Side-chain choices in a minibinder against a DUF7352 protein

An isoleucine in a target loop stands out at this site, because both interface helices of the starting binder touch it. Around it lie hydrophobic strand residues and loops bearing acidic and amide side chains. The target is a DUF7352 domain-containing protein from Bacteroidales, and the binder is an 84-residue minibinder. Every structure here is predicted, and every binding outcome is computed from those structures rather than measured.

Target sequence: MKRIFKYSLEILDRQEVELPAGAKILSVQAQNGLPQIWAMVDDSQVKTDMVHIRIIGTGYEIPDADSLEYIGTVQLINGECVFHVFKEVDHGKQSDQD

Starting binder: NEEEDDANLIQVFIYVLRKSMGPPEDRINVGRYVAQMLPTKEFKLKHKKAVKQVLADSPNDPEKRETSKKVIKAIEEVIAEDEQ

In silico complex, binder last:
């Protein structure tokens, strides 16, 4: 059965979040002063994936932008600080395709 | 809870300060604003202590050191105003 669960993030440049396999990240919002992500999951799924999350402030260079999938933007400290949240996309086994 | 929210405010600001996000004047203003938002002197002092740690951790970054010193002064000003 599909359900939406919330997963808390920390303020870190890079972090890993364990989600049920096949989870679809829907959005990010701030709650209690920290970013949270909501994901649609299959509640019967017993396998998990490690999702690599990137948090990047406005104005920073992003040399690996092509490897990132945008999730959303959060405002912290009542809008004084703005952070953009991405998922690192799996390059997969690129050697298999080559 | 409110204690966790107050600690999170400090944590987010310390990240902003360590990453030198935005112009220095903006960082100083946000640091003052966080001090104003924190509900107790105890939390304002925790905020100041955390900024002092950033200063101590930045021996080779003159801009971050100067900004951190100004943030510390701003926090002290907020504490003094609250005690008037």

That isoleucine is target I77. Each step makes one or more replacements in the template, meaning the best binder so far.

Step 1. Q: Binder D5 touches target N32, M37 grazes target I77 and N78, and Y15 lies against target I11, L12, D13 and F83, hydrogen-bonding to D13. What do D5->H, Y15->K and M37->L do together? A: Predicted affinity decreases sharply, and the template stays. The variant cannot be placed reliably on the target. Losing an aromatic ring from a largely hydrophobic patch is a plausible cause, but the three effects cannot be separated.

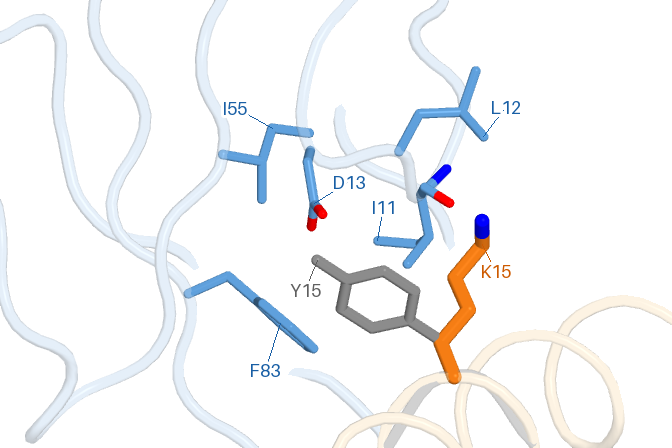
Y15->K, overlaid on the earlier pose, with the old side chain gray, the new one orange and target I11, L12, D13, I55 and F83 blue. Here and below, any dashes link polar atoms that lie close in one sampled model; the text follows the consensus of the predictions, so the two can differ.

Step 2. Q: Binder V34, in helix 2, rests against target I77. What happens with V34->A? A: The replacement is predicted to weaken binding. No dependable bound arrangement emerges, though alanine is probably too short to reach the isoleucine as valine does.

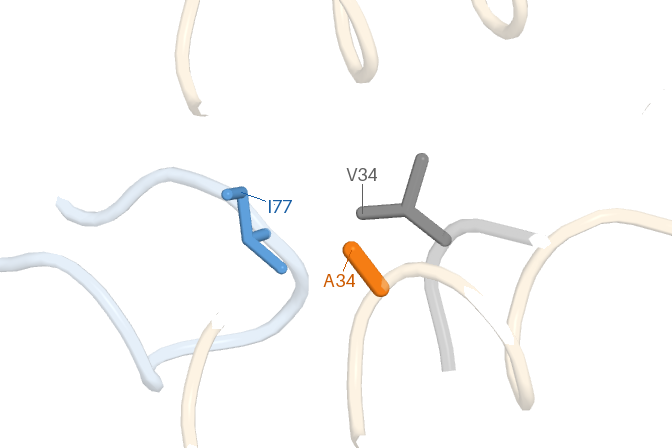
V34->A beside target I77.

Step 3. Q: Binder Y15, in helix 1, covers target I11, L12, D13 and F83. What does Y15->G do alone? A: Predicted affinity decreases, and the binder's placement becomes uncertain. Glycine offers neither ring nor hydroxyl and tends to loosen helices, any of which could contribute.

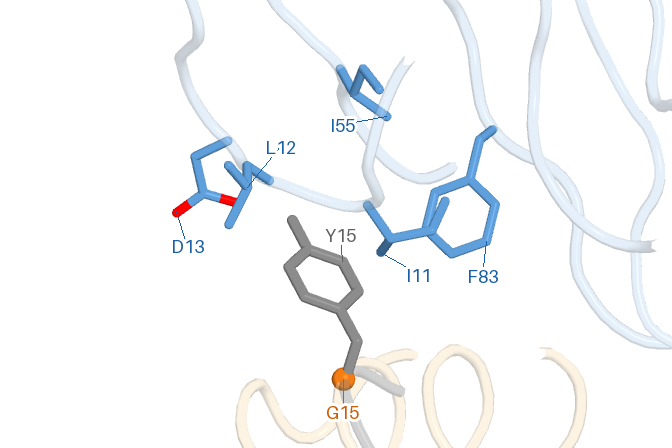
Y15->G, overlaid on the earlier pose, near target I11, L12, D13 and F83.

Step 4. Q: Binder V12, in helix 1, meets target L76 and I77. How does V12->E fare? A: It is predicted to weaken binding greatly. There are no trustworthy new contacts to inspect, but burying a carboxylate among hydrocarbon side chains would cost it its water without supplying a partner.

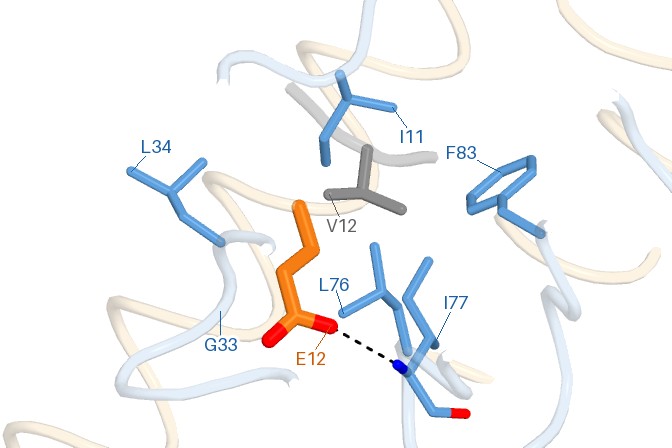
V12->E among target I11, L34, L76, I77 and F83.

Step 5. Q: What about V12->I, adding one carbon at the same contact with target L76 and I77? A: Computed affinity decreases, and the complex is poorly defined. Since the side chain stays hydrophobic, limited room is a reasonable inference.

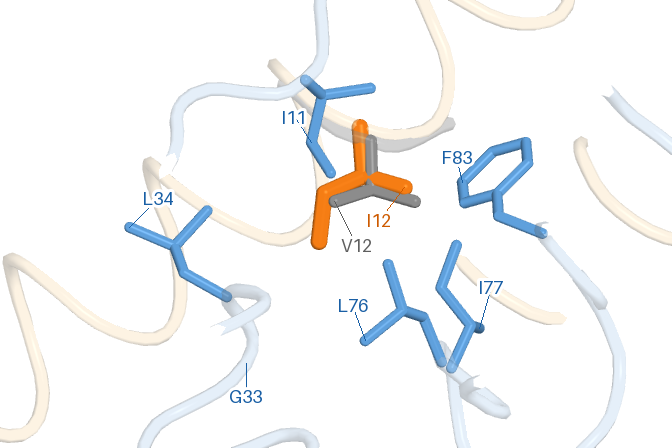
V12->I among target I11, L34, L76, I77 and F83.

Step 6. Q: What does that extra carbon do in V34->I, where the binder's valine touches target I77? A: Predicted affinity decreases steeply, with no reliable pose. Both a smaller and a larger side chain fall short of valine, suggesting a closely fitted space.

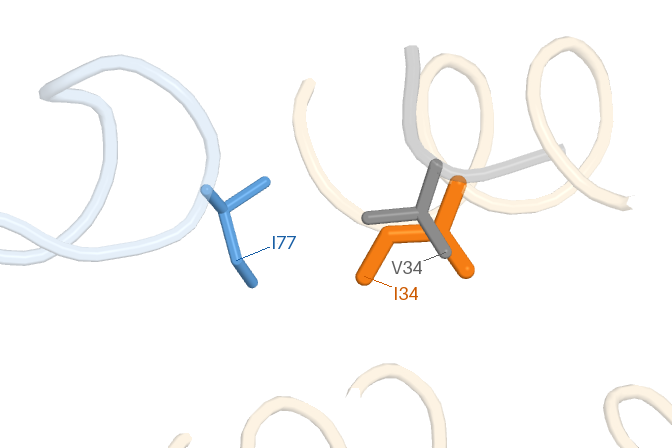
V34->I beside target I77.

Step 7. Q: V12->T swaps a methyl for a hydroxyl next to target L76 and I77. What follows? A: This is predicted to weaken binding, so the starting binder remains the template. The bound geometry is unresolved, but threonine has nearly valine's shape, which points to polarity as the cost.

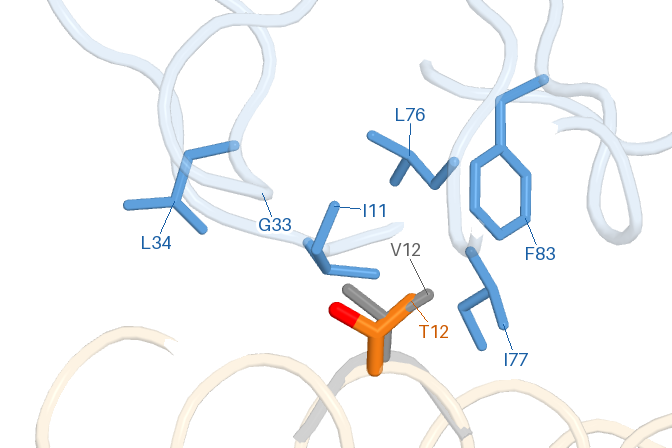
V12->T among target I11, L34, L76, I77 and F83.

Step 8. Q: Binder D5, early in helix 1, sits against target N32. What comes of D5->Y? A: Predicted affinity increases greatly, and this variant becomes the template. Y5 contacts target N32 and G33, while binder Q11 gains a hydrogen bond to target E10. Glycine leaves its backbone accessible, so the broad ring may settle against this loop and help seat the helix.

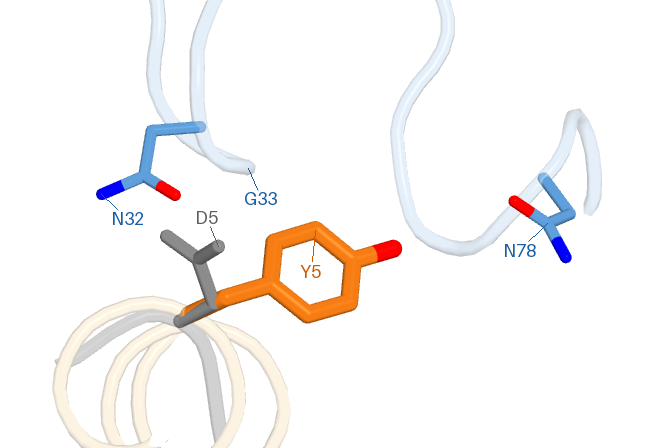
D5->Y near target N32, G33 and N78.

Step 9. Q: Binder V30, in helix 2, touches target I77 and E80. What is the effect of V30->A? A: It is predicted to weaken binding severely. A30 keeps E80 but loses I77. Binder L9 also leaves I77, and binder Q11 loses target E10 and I11. The valine's methyl groups seem to support the positioning of both helices.

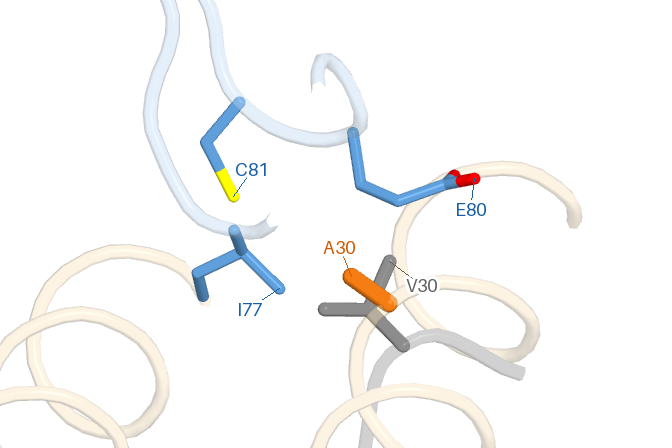
V30->A near target I77, E80 and C81.

Step 10. Q: Binder Q11, in helix 1, hydrogen-bonds to target E10 and touches target I11. What does Q11->W bring? A: A large decrease in predicted affinity. W11 finds no consistent contact. Binder Y15 loses target D13 and binder V16 loses target C81, although binder M37 gains target N78. The bulky ring may disturb how the helix lies.

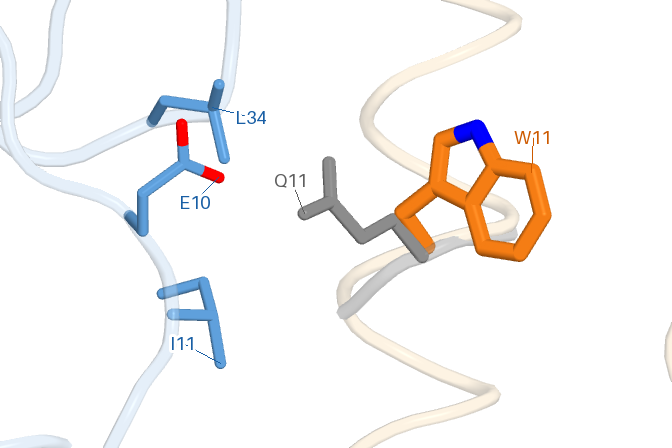
Q11->W near target E10, I11 and L34.

Step 11. Q: Binder N8 hydrogen-bonds to the backbone of target N32 and touches L34, binder Y15 covers the patch around target L12, and binder M21 reaches from a loop to target Y60 and F83. What do N8->V, Y15->R and M21->E do? A: Together they are predicted to weaken binding greatly, leaving no credible pose. The set removes a hydrogen-bonding amide and brings charges to hydrophobic surfaces, but no single replacement can be blamed.

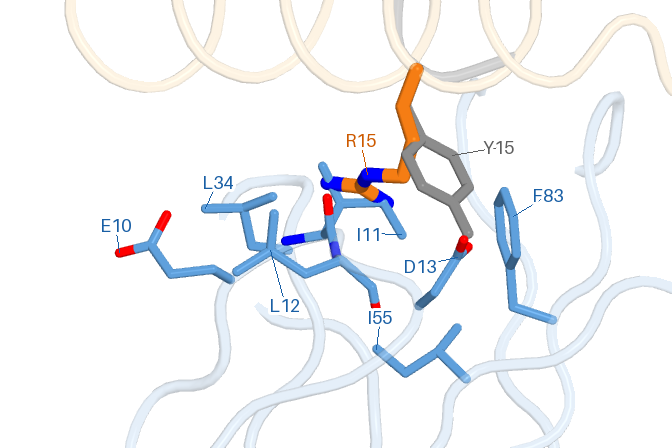
Y15->R, overlaid on the earlier pose, near target E10, I11, L12, D13 and F83.

Step 12. Q: Binder N1, at the tip of the chain, only brushes target N32. How does N1->S compare? A: Predicted affinity is essentially unchanged, and the template stays. S1 skims N32 just as lightly, as might be expected of a peripheral position.

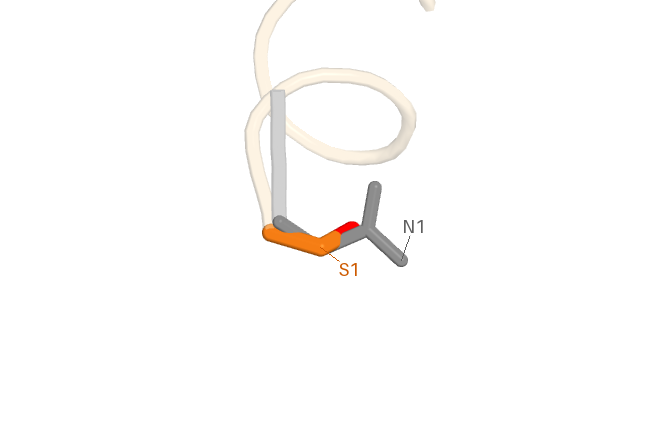
N1->S, with no target residue close enough to draw.

Step 13. Q: Binder Q11 has its hydrogen bond to target E10 and its contact with I11. What happens with Q11->K? A: The replacement is predicted to strengthen binding and joins the template. K11 only grazes E10 and I11, while binder N8 gains target G33, so the old hydrogen bond appears dispensable. Attraction to the nearby acidic residues may help, though the contacts do not clearly explain the gain.

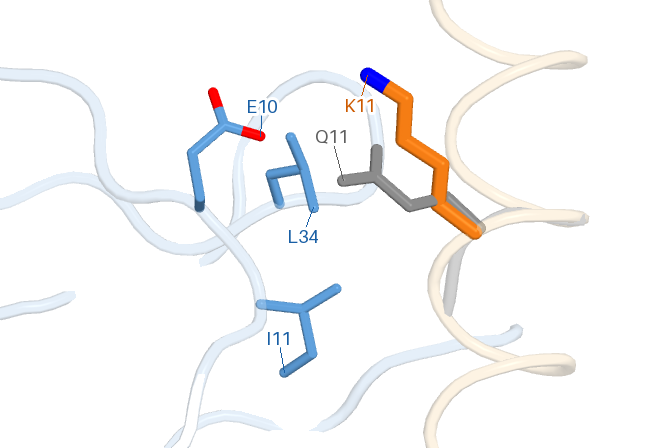
Q11->K near target E10, I11 and L34.

Step 14. Q: Binder V16, in helix 1, touches target C81. In helix 2, D26 has no lasting contact, and Y33 lies against target I77, N78 and E80, hydrogen-bonding to N78. What do V16->A, D26->K and Y33->K yield? A: Predicted affinity increases, and all three enter the template. A16 scarcely reaches C81, K26 hydrogen-bonds to the backbone of target E80, and K33 lies against E80 and forms a salt bridge with it. Better charge matching is plausible, but the gain belongs to the set.

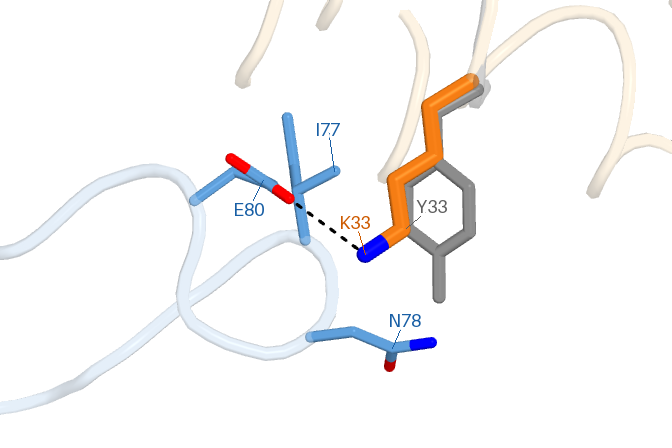
Y33->K near target I77, N78 and E80.

Step 15. Q: Binder E4 hydrogen-bonds to target N32, and binder V12 touches target I11, L76 and I77. Binder K19 forms a salt bridge with target D13 and a backbone hydrogen bond to Y60. What follows E4->Y, V12->I and K19->M, all in helix 1? A: Modelled affinity decreases sharply, and no convincing complex forms. V12->I is unfavorable alone in step 5, and removing the salt bridge may add to that, but each share is unknown.

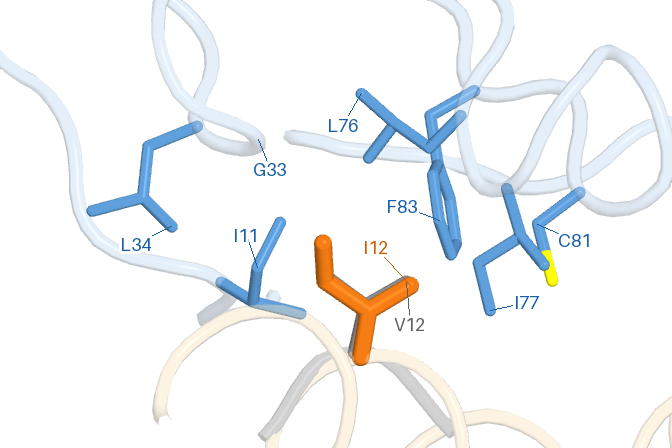
V12->I among target I11, L76, I77, C81 and F83.

Step 16. Q: With binder V12 now touching target I11 as well as L76 and I77, how does V12->T fare on this template? A: Again it is predicted to weaken binding. T12 meets target L76, I77, C81 and F83, and binder K19 loses its close packing with target D13. Threonine evidently fits, but its hydroxyl probably suits these nonpolar neighbors poorly.

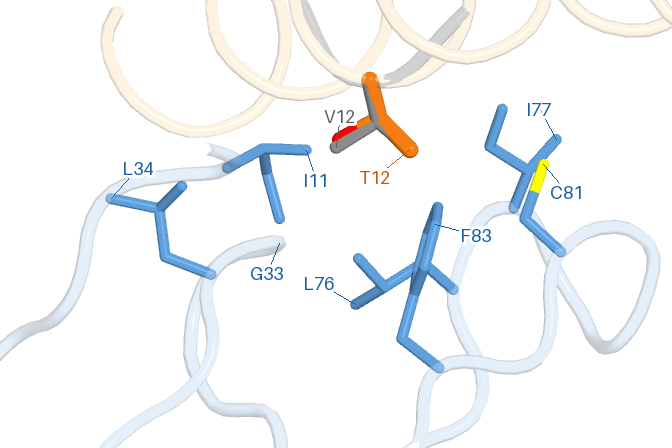
V12->T among target I11, L76, I77, C81 and F83.

Step 17. Q: Binder Y15 spans target I11, L12, D13 and F83 and hydrogen-bonds to D13. What does Y15->L do? A: Predicted affinity decreases greatly. L15 touches the same residues without the hydrogen bond. Binder E4 and N8 lose their hydrogen bonds to target N32, and N8 leaves G33. Meanwhile binder N8 and K11 gain target I11, and binder V12 gains C81. The helix appears to shift, suggesting that hydrophobicity alone cannot stand in for tyrosine's ring and hydroxyl.

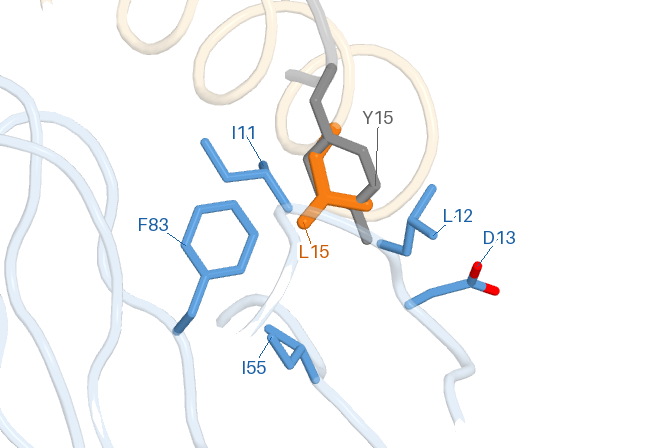
Y15->L near target I11, L12, D13, I55 and F83.

Step 18. Q: Binder E4 hydrogen-bonds to target N32. What happens when E4->Q removes its charge? A: Computed affinity holds about level, and the template keeps E4. Q4 makes only glancing contact with N32, and binder V12 loses target I11. Neither lost interaction seems to carry much weight.

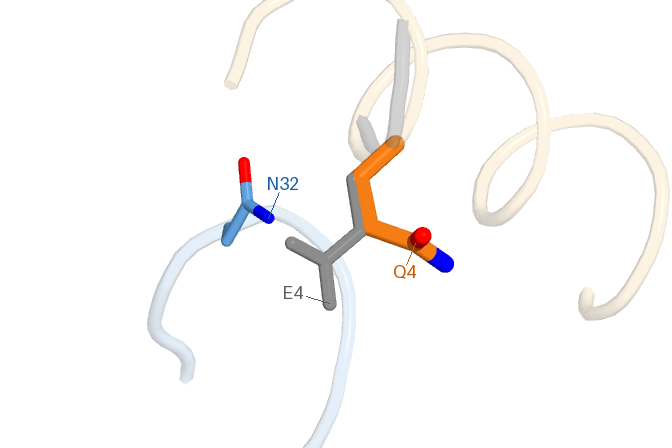
E4->Q beside target N32.

Step 19. Q: Binder N1 is in faint contact with target N32. What does N1->Q change? A: Predicted binding stays much the same, so the template stands. Q1 has no persistent contact, and binder K26 loses its hydrogen bond to the backbone of target E80, which suggests that this bond contributes little.

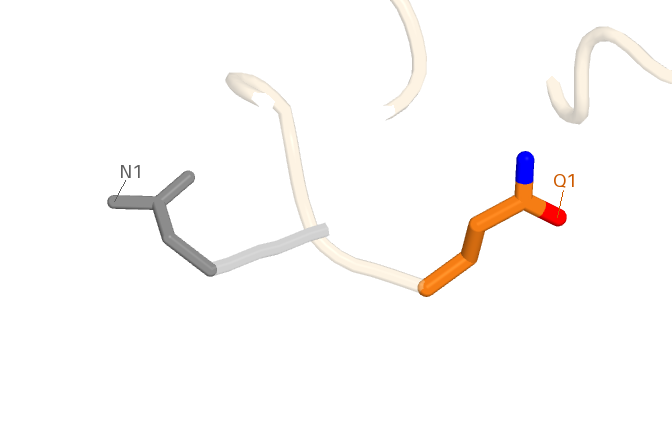
N1->Q, with the old binder overlaid on the new pose and no target residue close enough to draw.

The best design is the template from step 14, carrying D5->Y, Q11->K, V16->A, D26->K and Y33->K. Its predicted affinity is far above that of the starting binder, and its interface is modelled with confidence.

Final binder: NEEEYDANLIKVFIYALRKSMGPPEKRINVGRKVAQMLPTKEFKLKHKKAVKQVLADSPNDPEKRETSKKVIKAIEEVIAEDEQ

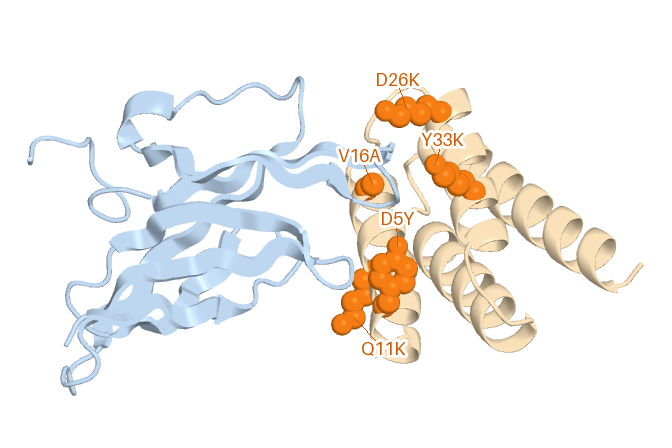
The whole final complex, with the target pale blue, the binder pale orange and side chains that differ from the start as orange spheres.

What, then, does this target want? The predictions favor a closely fitted hydrophobic cluster around target I77, with valines at binder positions 12, 30 and 34. They also favor tyrosine at binder position 15, spanning target I11, L12 and F83 while bonding to D13, and at position 5, against target N32 and G33. Binder N8, L9, K19 and M21 complete the main contacts, though none is tested alone.

Near the acidic loops, the predictions favor lysine at binder position 11 and, as part of a set with A16, lysines at 26 and 33 facing target E80. Binder positions 1 and 4 tolerate the mild polar replacements tried. The changes to avoid are charge or polarity at 12, extra bulk at 11, 12 or 34, a smaller side chain at 30 or 34, and loss of the tyrosine at 15.